Biochemist: This site on a YggL family protein mixes acidic side chains, exposed hydrophobic groups and glycine backbone. How does an antibody cover the greasy parts without leaving polar groups stripped of water and unpartnered?

The target is: MPLPANKQRSRRQRKKMHIGEFQELGFEYEVTPAAELAPQEQEVLMEKFLEEIILPRGLMLGGWLNDGFVSAFPRGSATEEDRQAVEAWLKAHVNGAQVKLSALKDAWYVED

The starting Fv is: VH: QVQLQESGPGLVKPSETLSLTCTVSGFTSKLVFWHWVRQAPGKGLEWLGVINLEGEKAYNTPFTSRLTISVDTSKNQFSLKLSSVTAADTAVYYCARYSLMPADHWGQGTLVTVSS VL: EIVLTQSPDFQSVTPKEKVTITCRASQSVLKSLHWYQQKPDQSPKLLIKHASTLASGIPSRFSGSGSGTDFTLTINSLEAEDAATYYCQQTLSFPVTFGQGTKLEIK

Co-folded model of the target and the binder:
């Protein structure tokens, strides 16, 4: 996703807008299970996902099991290390699933 | 099971600090986020900020200079302070529990009027 | 910030009719879009989570659909008790934002 149009901006504006030196990064994931999971199974997996990887790493999650966006909470960027840990977790816990992750990208100006 | 109750003064003078407490009963969990949301009379919902039980927090951008959200785990309480209030801060203030990101439990709301 | 725009702002409807409310996001929110019902003098109540999953205790006449930027809340056969204001909310990224609301009234 492109950042807002290029303009001369103060440090305070850049900090408020999360651009330049204040850019924060995250990543998307997509999970296609080999077989459709029941709603209750998805909730159990999501809770485990949050408890084991997302929250301990200081991350937050938007979305659901099938696709979501991972970013740092409350501030900062997700790292390549975080991205790899999430990928490994999803592959290990969603049997037979196809797992795709994006590269690190802007967490504030996200586009599909 | 889980209940949230907002408390605090219903009337605050302009330029002073609005201070509210949300008392939580029946449940505490690291897997949830606690949010403050407000609604001015006749208007829509406005998200103010969030805190978890570890004290990590995020604020909506217009409020970053005036808003403080805190947690006291010994009392199962989350607090909100909004400084330098004006009439524009008159609203019903809600605390809410977000589990897996949507708010599944809300307090009753408390009206705070900013007036001389 | 992600702006959510609901349509319509207001709708006067007859009981038993199908009602459709839309929510459009200024950028993709994937499926992190939720719907709330708020009756006068009450707190908001979660109806639909994650675009299409009914919240606990919500009647099956409510349904949600969509992903990305375009979302729909449907009430299949309106009942008198459904008169309320409905809000969409995105939780993909901070700040968390709500749509401006859609007020439904019974004719």
């Amino acid at each position: 996703m492109p950042l807002p149009a290029n303009k001369q901006r103060s440090r305070r504006q850049r900090k408020k807008m999360h651009i330049g030196e204040f850019q924060e990064l995250g990543f998307e994931y997509e999970v296609t299970p080999a077989a459709e999971l029941a709603p209750q199974e998805q909730e159990v997996l999501m809770e485990k996902f949050l408890e084991e990887i997302i929250l301990p790493r200081g991350l937050m999650l938007g979305g659901w099991l099938n696709d979501g966006f991972v970013s740092a909470f409350p501030r900062g960027s997700a790292t390549e290390e975080d991205r790899q840990a999430v990928e490994a977790w999803l592959k290990a816990h969603v049997n037979g699933a196809q797992v795709k992750l994006s590269a690190l990208k802007d967490a504030w100006y996200v586009e599909d | 099971q889980v209940q949230l109750q907002e408390s605090g003064p219903g009337l605050v003078k302009p330029s002073e600090t609005l201070s509210l407490t949300c008392t939580v009963s029946g449940f505490t969990s690291k897997l949830v986020f606690w949010h403050w949301v407000r609604q001015a009379p006749g208007k829509g919902l406005e998200w103010l900020g969030v805190i978890n039980l570890e004290g990590e927090k995020a604020y909506n951008t217009p409020f970053t200079s005036r808003l403080t959200i805190s947690v006291d785990t010994s009392k199962n309480q989350f607090s909100l302070k909004l400084s330098s209030v004006t009439a524009a801060d008159t609203a019903v203030y809600y605390c809410a529990r977000y589990s897996l990101m949507p708010a599944d439990h809300w307090g009753q709301g408390t009206l705070v009027t900013v007036s001389s | 910030e992600i702006v959510l725009t609901q349509s319509p702002d207001f709708q006067s409807v007859t009981p038993k009719e199908k009602v459709t409310i839309t929510c459009r996001a200024s950028q993709s929110v994937l499926k992190s879009l939720h719907w709330y019902q708020q009756k006068p003098d009450q707190s908001p109540k979660l109806l639909i989570k994650h675009a299409s999953t009914l919240a606990s205790g919500i009647p099956s006449r409510f349904s949600g659909s969509g992903s990305g930027t375009d979302f729909t809340l449907t009430i299949n056969s309106l009942e008198a008790e459904d008169a309320a204001t409905y809000y969409c909310q995105q939780t993909l990224s901070f700040p968390v934002t709500f749509g401006q609301g859609t007020k439904l009234e019974i004719k």

Structural biologist: Every structure and binding effect here comes from computation, not measurement. Numbering runs sequentially along each chain, with no antibody scheme. Binder residues carry VH or VL, and unprefixed residues are the target's. Each design is compared with the best so far, the incumbent.

Biochemist: Does VH F33I/L100I with VL L30K raise, lower or preserve binding?

Structural biologist: Lowers it, by prediction. In the incumbent, VH F33 lies against L55 and F73, VH L100 against E47, L50 and W64, and VL L30 against G68. Beta-branched isoleucines may fit these surfaces poorly, but the variant cannot be placed reliably enough to tell.

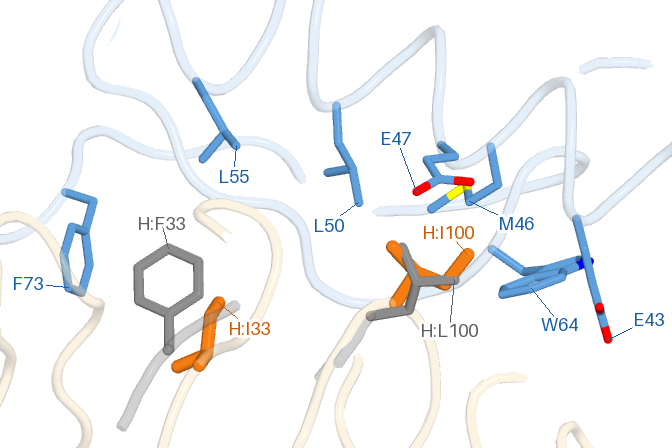
VH L100I/F33I near E47, L50, L55, W64 and F73, with old side chains gray, new ones orange and target residues blue. The close-ups each come from a single predicted structure, whose polar contacts are dashed; the text goes by what most predictions agree on, which may be fewer bonds.

Biochemist: Which way does VH F33M/E56I with VL S32L/H50V shift affinity?

Structural biologist: Neither way; predicted affinity is about unchanged, so the incumbent stays. VH M33 keeps F73 but loses L55, while VH I56 adds P74. VL L32 trades a hydrogen bond to the G63 backbone for contact with G62 and F69, and VL V50 retains W64. The VL K49 salt bridge to E43 disappears, so added packing may offset lost polar bonds.

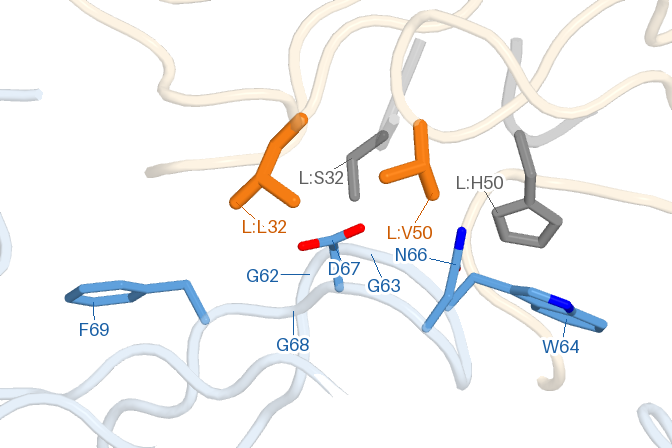
VL S32L/H50V beside G62, G63, W64 and F69.

Biochemist: Briefly, VH F33Y/K57A and binding?

Structural biologist: No appreciable predicted effect, and neither replacement is kept. VH Y33 only grazes L55 and F73, where phenylalanine sits snugly, but VH N52 now meets F73, perhaps compensating. VH position 57 is peripheral with either side chain.

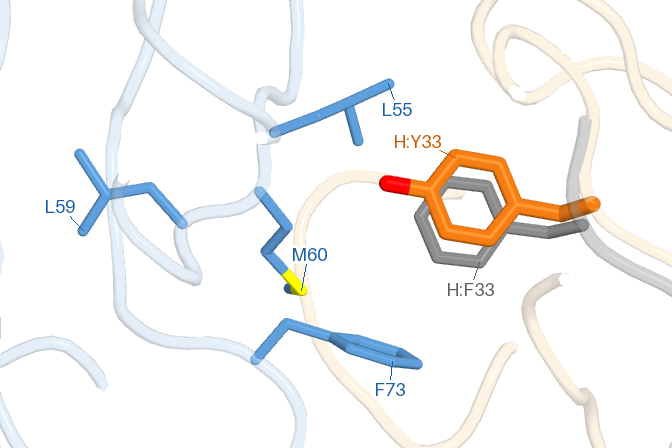
VH F33Y among L55, L59, M60 and F73.

Biochemist: Is VH F33Y/M101Q expected to enhance or reduce affinity?

Structural biologist: Expected to reduce it. Both replacements add polarity, one beside L55 and F73, the other where VH M101 brushes L61. With no dependable model of this complex, contacts cannot explain the drop.

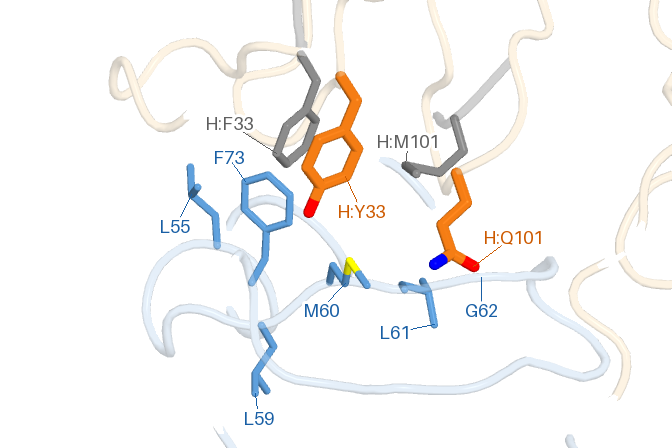
VH F33Y/M101Q near L55, M60, L61 and F73.

Biochemist: Does VH L31F/F33L/K57T with VL K31N hold the target more tightly?

Structural biologist: Seemingly not; its predicted grip loosens. VH L31 normally rests on the helical L50 and E51, while VH K57 and VL K31 scarcely reach the target. Enlarging VH L31 while shrinking VH F33 might spoil the fit, though the new arrangement is uncertain.

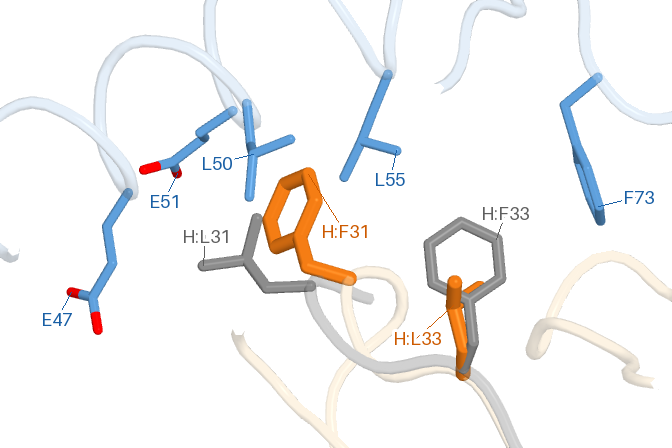
VH L31F/F33L, overlaid on the earlier design's pose, near L50, E51, L55 and F73.

Biochemist: Tell me what VH L31H with VL S28K/S32Q does to affinity.

Structural biologist: Lowers it, as computed. Histidine puts a polar ring where leucine covers L50, and glutamine may be too long to reproduce the VL S32 bond to G63. VL S28 only skims D112. These are inferences from the incumbent, since the variant's placement is unresolved.

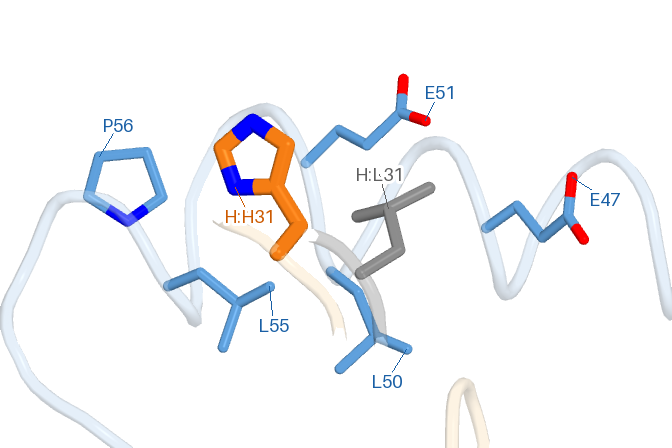
VH L31H beside E47, L50, E51 and L55.

Biochemist: Does VH E56D/S99K with VL L30F/S93R raise, lower or preserve binding?

Structural biologist: Raises it greatly in the prediction, making this the incumbent. VH K99 forms a salt bridge with E47, where serine has no lasting contact. VL R93 goes beyond serine's light touch on A107, lying against F69 and A107 and hydrogen-bonding to the D106 and A107 backbone. VL F30 extends from G68 to E28 and D67, and VH D56 adds P74 to F73. Charge pairing and wider coverage plausibly both help, though no replacement is isolated.

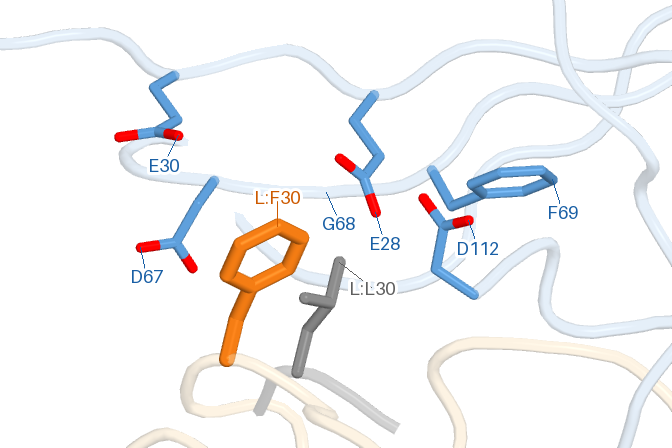
VL L30F near E28, D67, G68 and F69.

Biochemist: Predict the direction in which VH L31F/L100M with VL R93S shifts affinity.

Structural biologist: Downward; predicted affinity drops steeply, and the binder shifts position. VH F31 leaves E47 and L50 for L55 and P56. VH M100 meets L50 instead of E43, E47 and W64, and VL S93 loses arginine's backbone bonds. Disturbing both chains' footholds may explain the size of the loss.

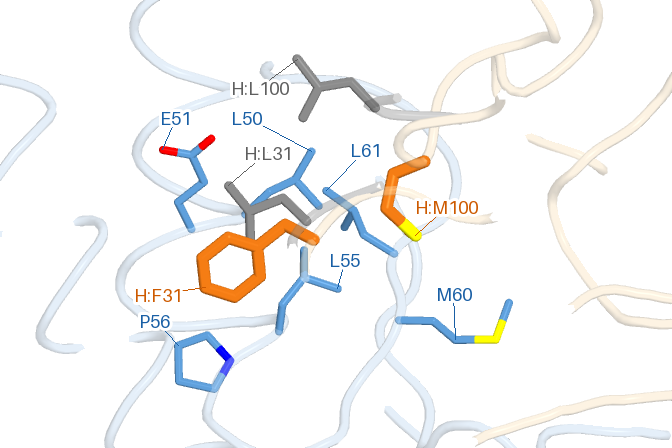
VH L100M/L31F near L50, E51, L55 and P56, with the old binder overlaid on the new pose.

Biochemist: Briefly, VH D56I/A58I/K99V with VL R93F, and binding?

Structural biologist: Impairs it severely, by prediction. Valine cannot pair with E47, and a phenyl ring cannot donate arginine's hydrogen bonds. The isoleucines also add bulk beside F73. That is chemical reasoning only, as no trustworthy pose emerges.

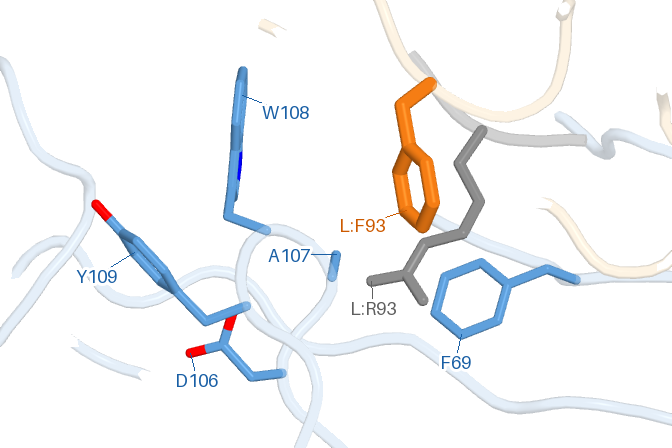
VL R93F beside F69, D106, A107 and W108.

Biochemist: Is VH M101Q/P102A expected to be enhancing or reducing?

Structural biologist: Expected to be enhancing, and both replacements carry forward. Where methionine skims L61 through G63, VH Q101 settles against G62 and hydrogen-bonds to the G63 backbone, which glycine leaves accessible. VH position 102 makes no stable contact either way, but removing proline may let the loop adjust. VH M101Q fares worse alongside VH F33Y in the starting design, so context seems to matter.

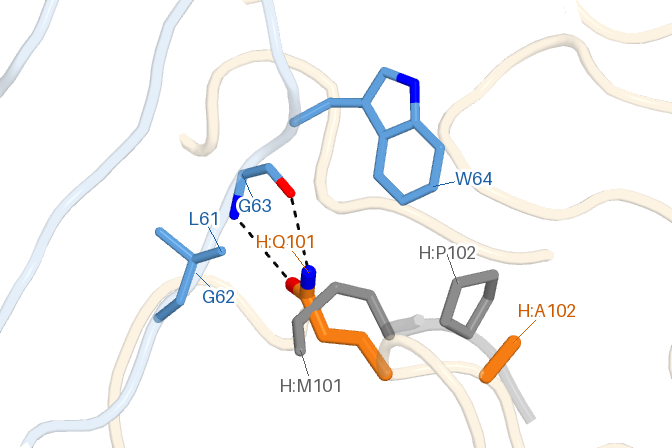
VH M101Q/P102A near L61, G62, G63 and W64.

Biochemist: Does VH F33Y/Q101M with VL F30L hold on more tightly?

Structural biologist: Seemingly not; its modelled grip loosens sharply. VH M101 gives up the G63 bond, VL L30 no longer reaches E28, and VH Y33 loses M60. Both VH K99 and VH L100 also disengage from E47, so the damage appears to spread beyond the replaced residues.

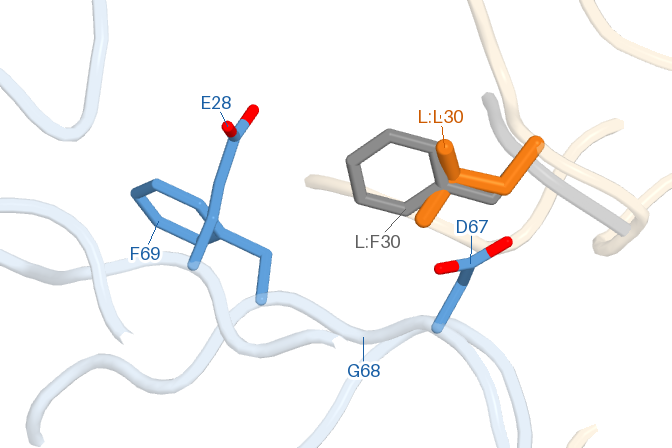
VL F30L beside E28, D67, G68 and F69.

Biochemist: Tell me what VH F33Y/D56L with VL R93S does to affinity.

Structural biologist: Lowers it, as predicted. VH Y33 and VH L56 keep F73 but lose M60 and P74, respectively. VL S93 seems too short to replace arginine against F69 and the A107 backbone. Any of these losses could contribute.

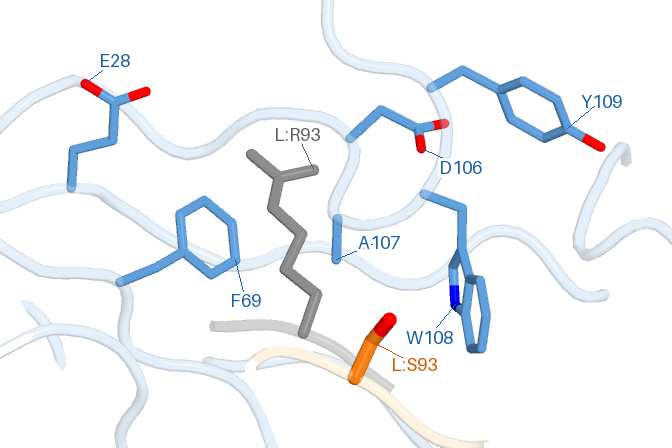
VL R93S near F69, D106, A107 and W108.

Biochemist: Does VL F30Y/H50V/P95L raise, lower or preserve binding?

Structural biologist: Raises it, by prediction, and this becomes the incumbent. VL Y30 keeps the ring's contacts, adds G63 and F69, and hydrogen-bonds to E28, presumably through its hydroxyl. VL V50 and VL L95 meet W64 and W108, as their predecessors do. VL L92 also gains a backbone-to-backbone bond with G62, and VL R93 a bond to S71, so the benefit may be shared.

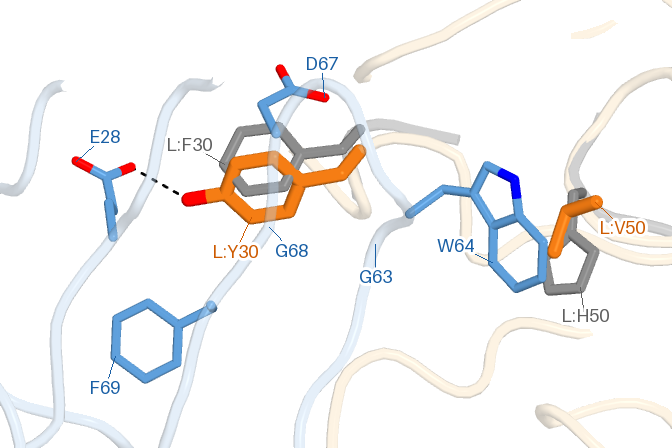
VL F30Y/H50V near E28, G63, W64 and F69.

Biochemist: Which way does VH Q101T with VL Y30K shift affinity?

Structural biologist: Downward; computed affinity falls a long way. Threonine appears too short to retain the G63 bond. VL K30 still touches E28, D67 and G68, but forms no salt bridge and loses tyrosine's hydrogen bond and its contacts with G63 and F69. The bonds to G62, S71 and M1 vanish too.

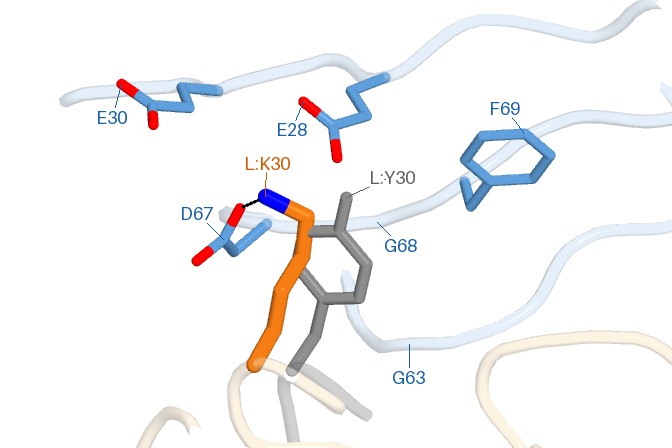
VL Y30K beside E28, G63, D67, G68 and F69.

Biochemist: Briefly, VH F33Y/D56L/Q101G with VL Y30F, and binding?

Structural biologist: Impairs it, in the model. VL F30 preserves most ring contacts but cannot hydrogen-bond to E28, and VH G101 has no side chain to offer G63. VH Y33 loses L55 and VH L56 loses F73, so the missing hydroxyl on VL cannot take all the blame.

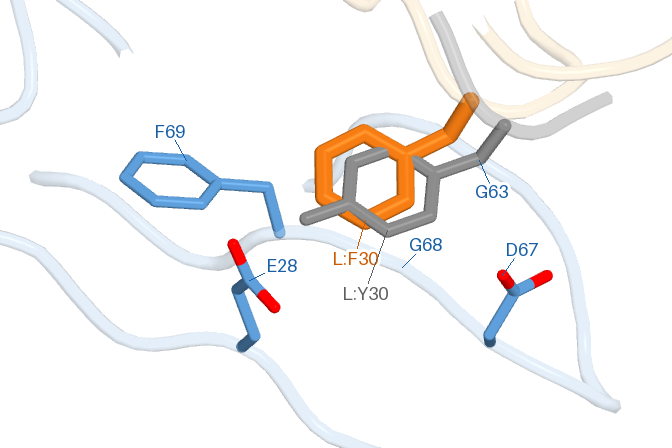
VL Y30F near E28, G63, D67, G68 and F69.

Biochemist: Which design comes out best overall?

Structural biologist: The one carrying VH E56D/S99K/M101Q/P102A and VL L30Y/H50V/S93R/P95L. It is predicted to bind far better than the start, with a confidently modelled interface.

Its sequence is: VH: QVQLQESGPGLVKPSETLSLTCTVSGFTSKLVFWHWVRQAPGKGLEWLGVINLEGDKAYNTPFTSRLTISVDTSKNQFSLKLSSVTAADTAVYYCARYKLQAADHWGQGTLVTVSS VL: EIVLTQSPDFQSVTPKEKVTITCRASQSVYKSLHWYQQKPDQSPKLLIKVASTLASGIPSRFSGSGSGTDFTLTINSLEAEDAATYYCQQTLRFLVTFGQGTKLEIK

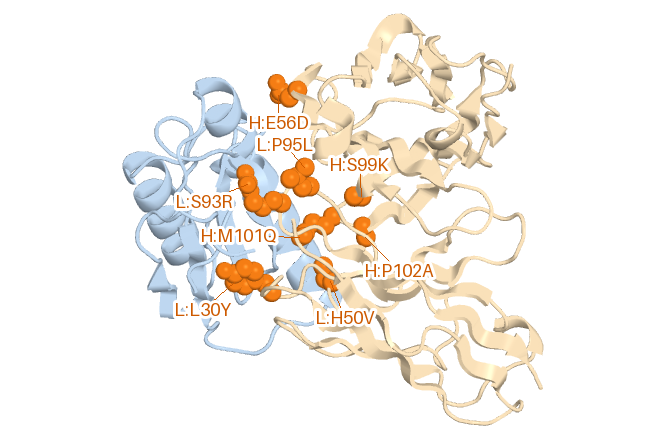
The whole final complex, with the target pale blue, the binder pale orange and side chains that differ from the start as orange spheres.

Biochemist: So what does this target want from a binder?

Structural biologist: The predictions favor hydrophobic coverage secured by well-placed polar groups, although replacements always come in sets, so individual roles are inferred. For coverage, they favor VH L31 and VH L100 along the helix around E47, VH F33 and VL F94 against F73, and VL V50 and VL L95 on W64 and W108. VH D56 suits the edge by F73 and P74, where designs with leucine or isoleucine show no gain.

Among polar groups, they favor VH K99 and VL K49 opposite E47 and E43, VH Q101 and VL S32 at the G63 backbone, and the long VL R93 reaching S71 and A107. VL Y30 supplies both a ring and a partner for E28.

They argue against shortening VL R93 or VH Q101, putting rings at VH position 31, or placing lysine at VL position 30 merely because acids lie nearby. Tyrosine or methionine at VH position 33 is at best tolerated, so phenylalanine remains the favored choice.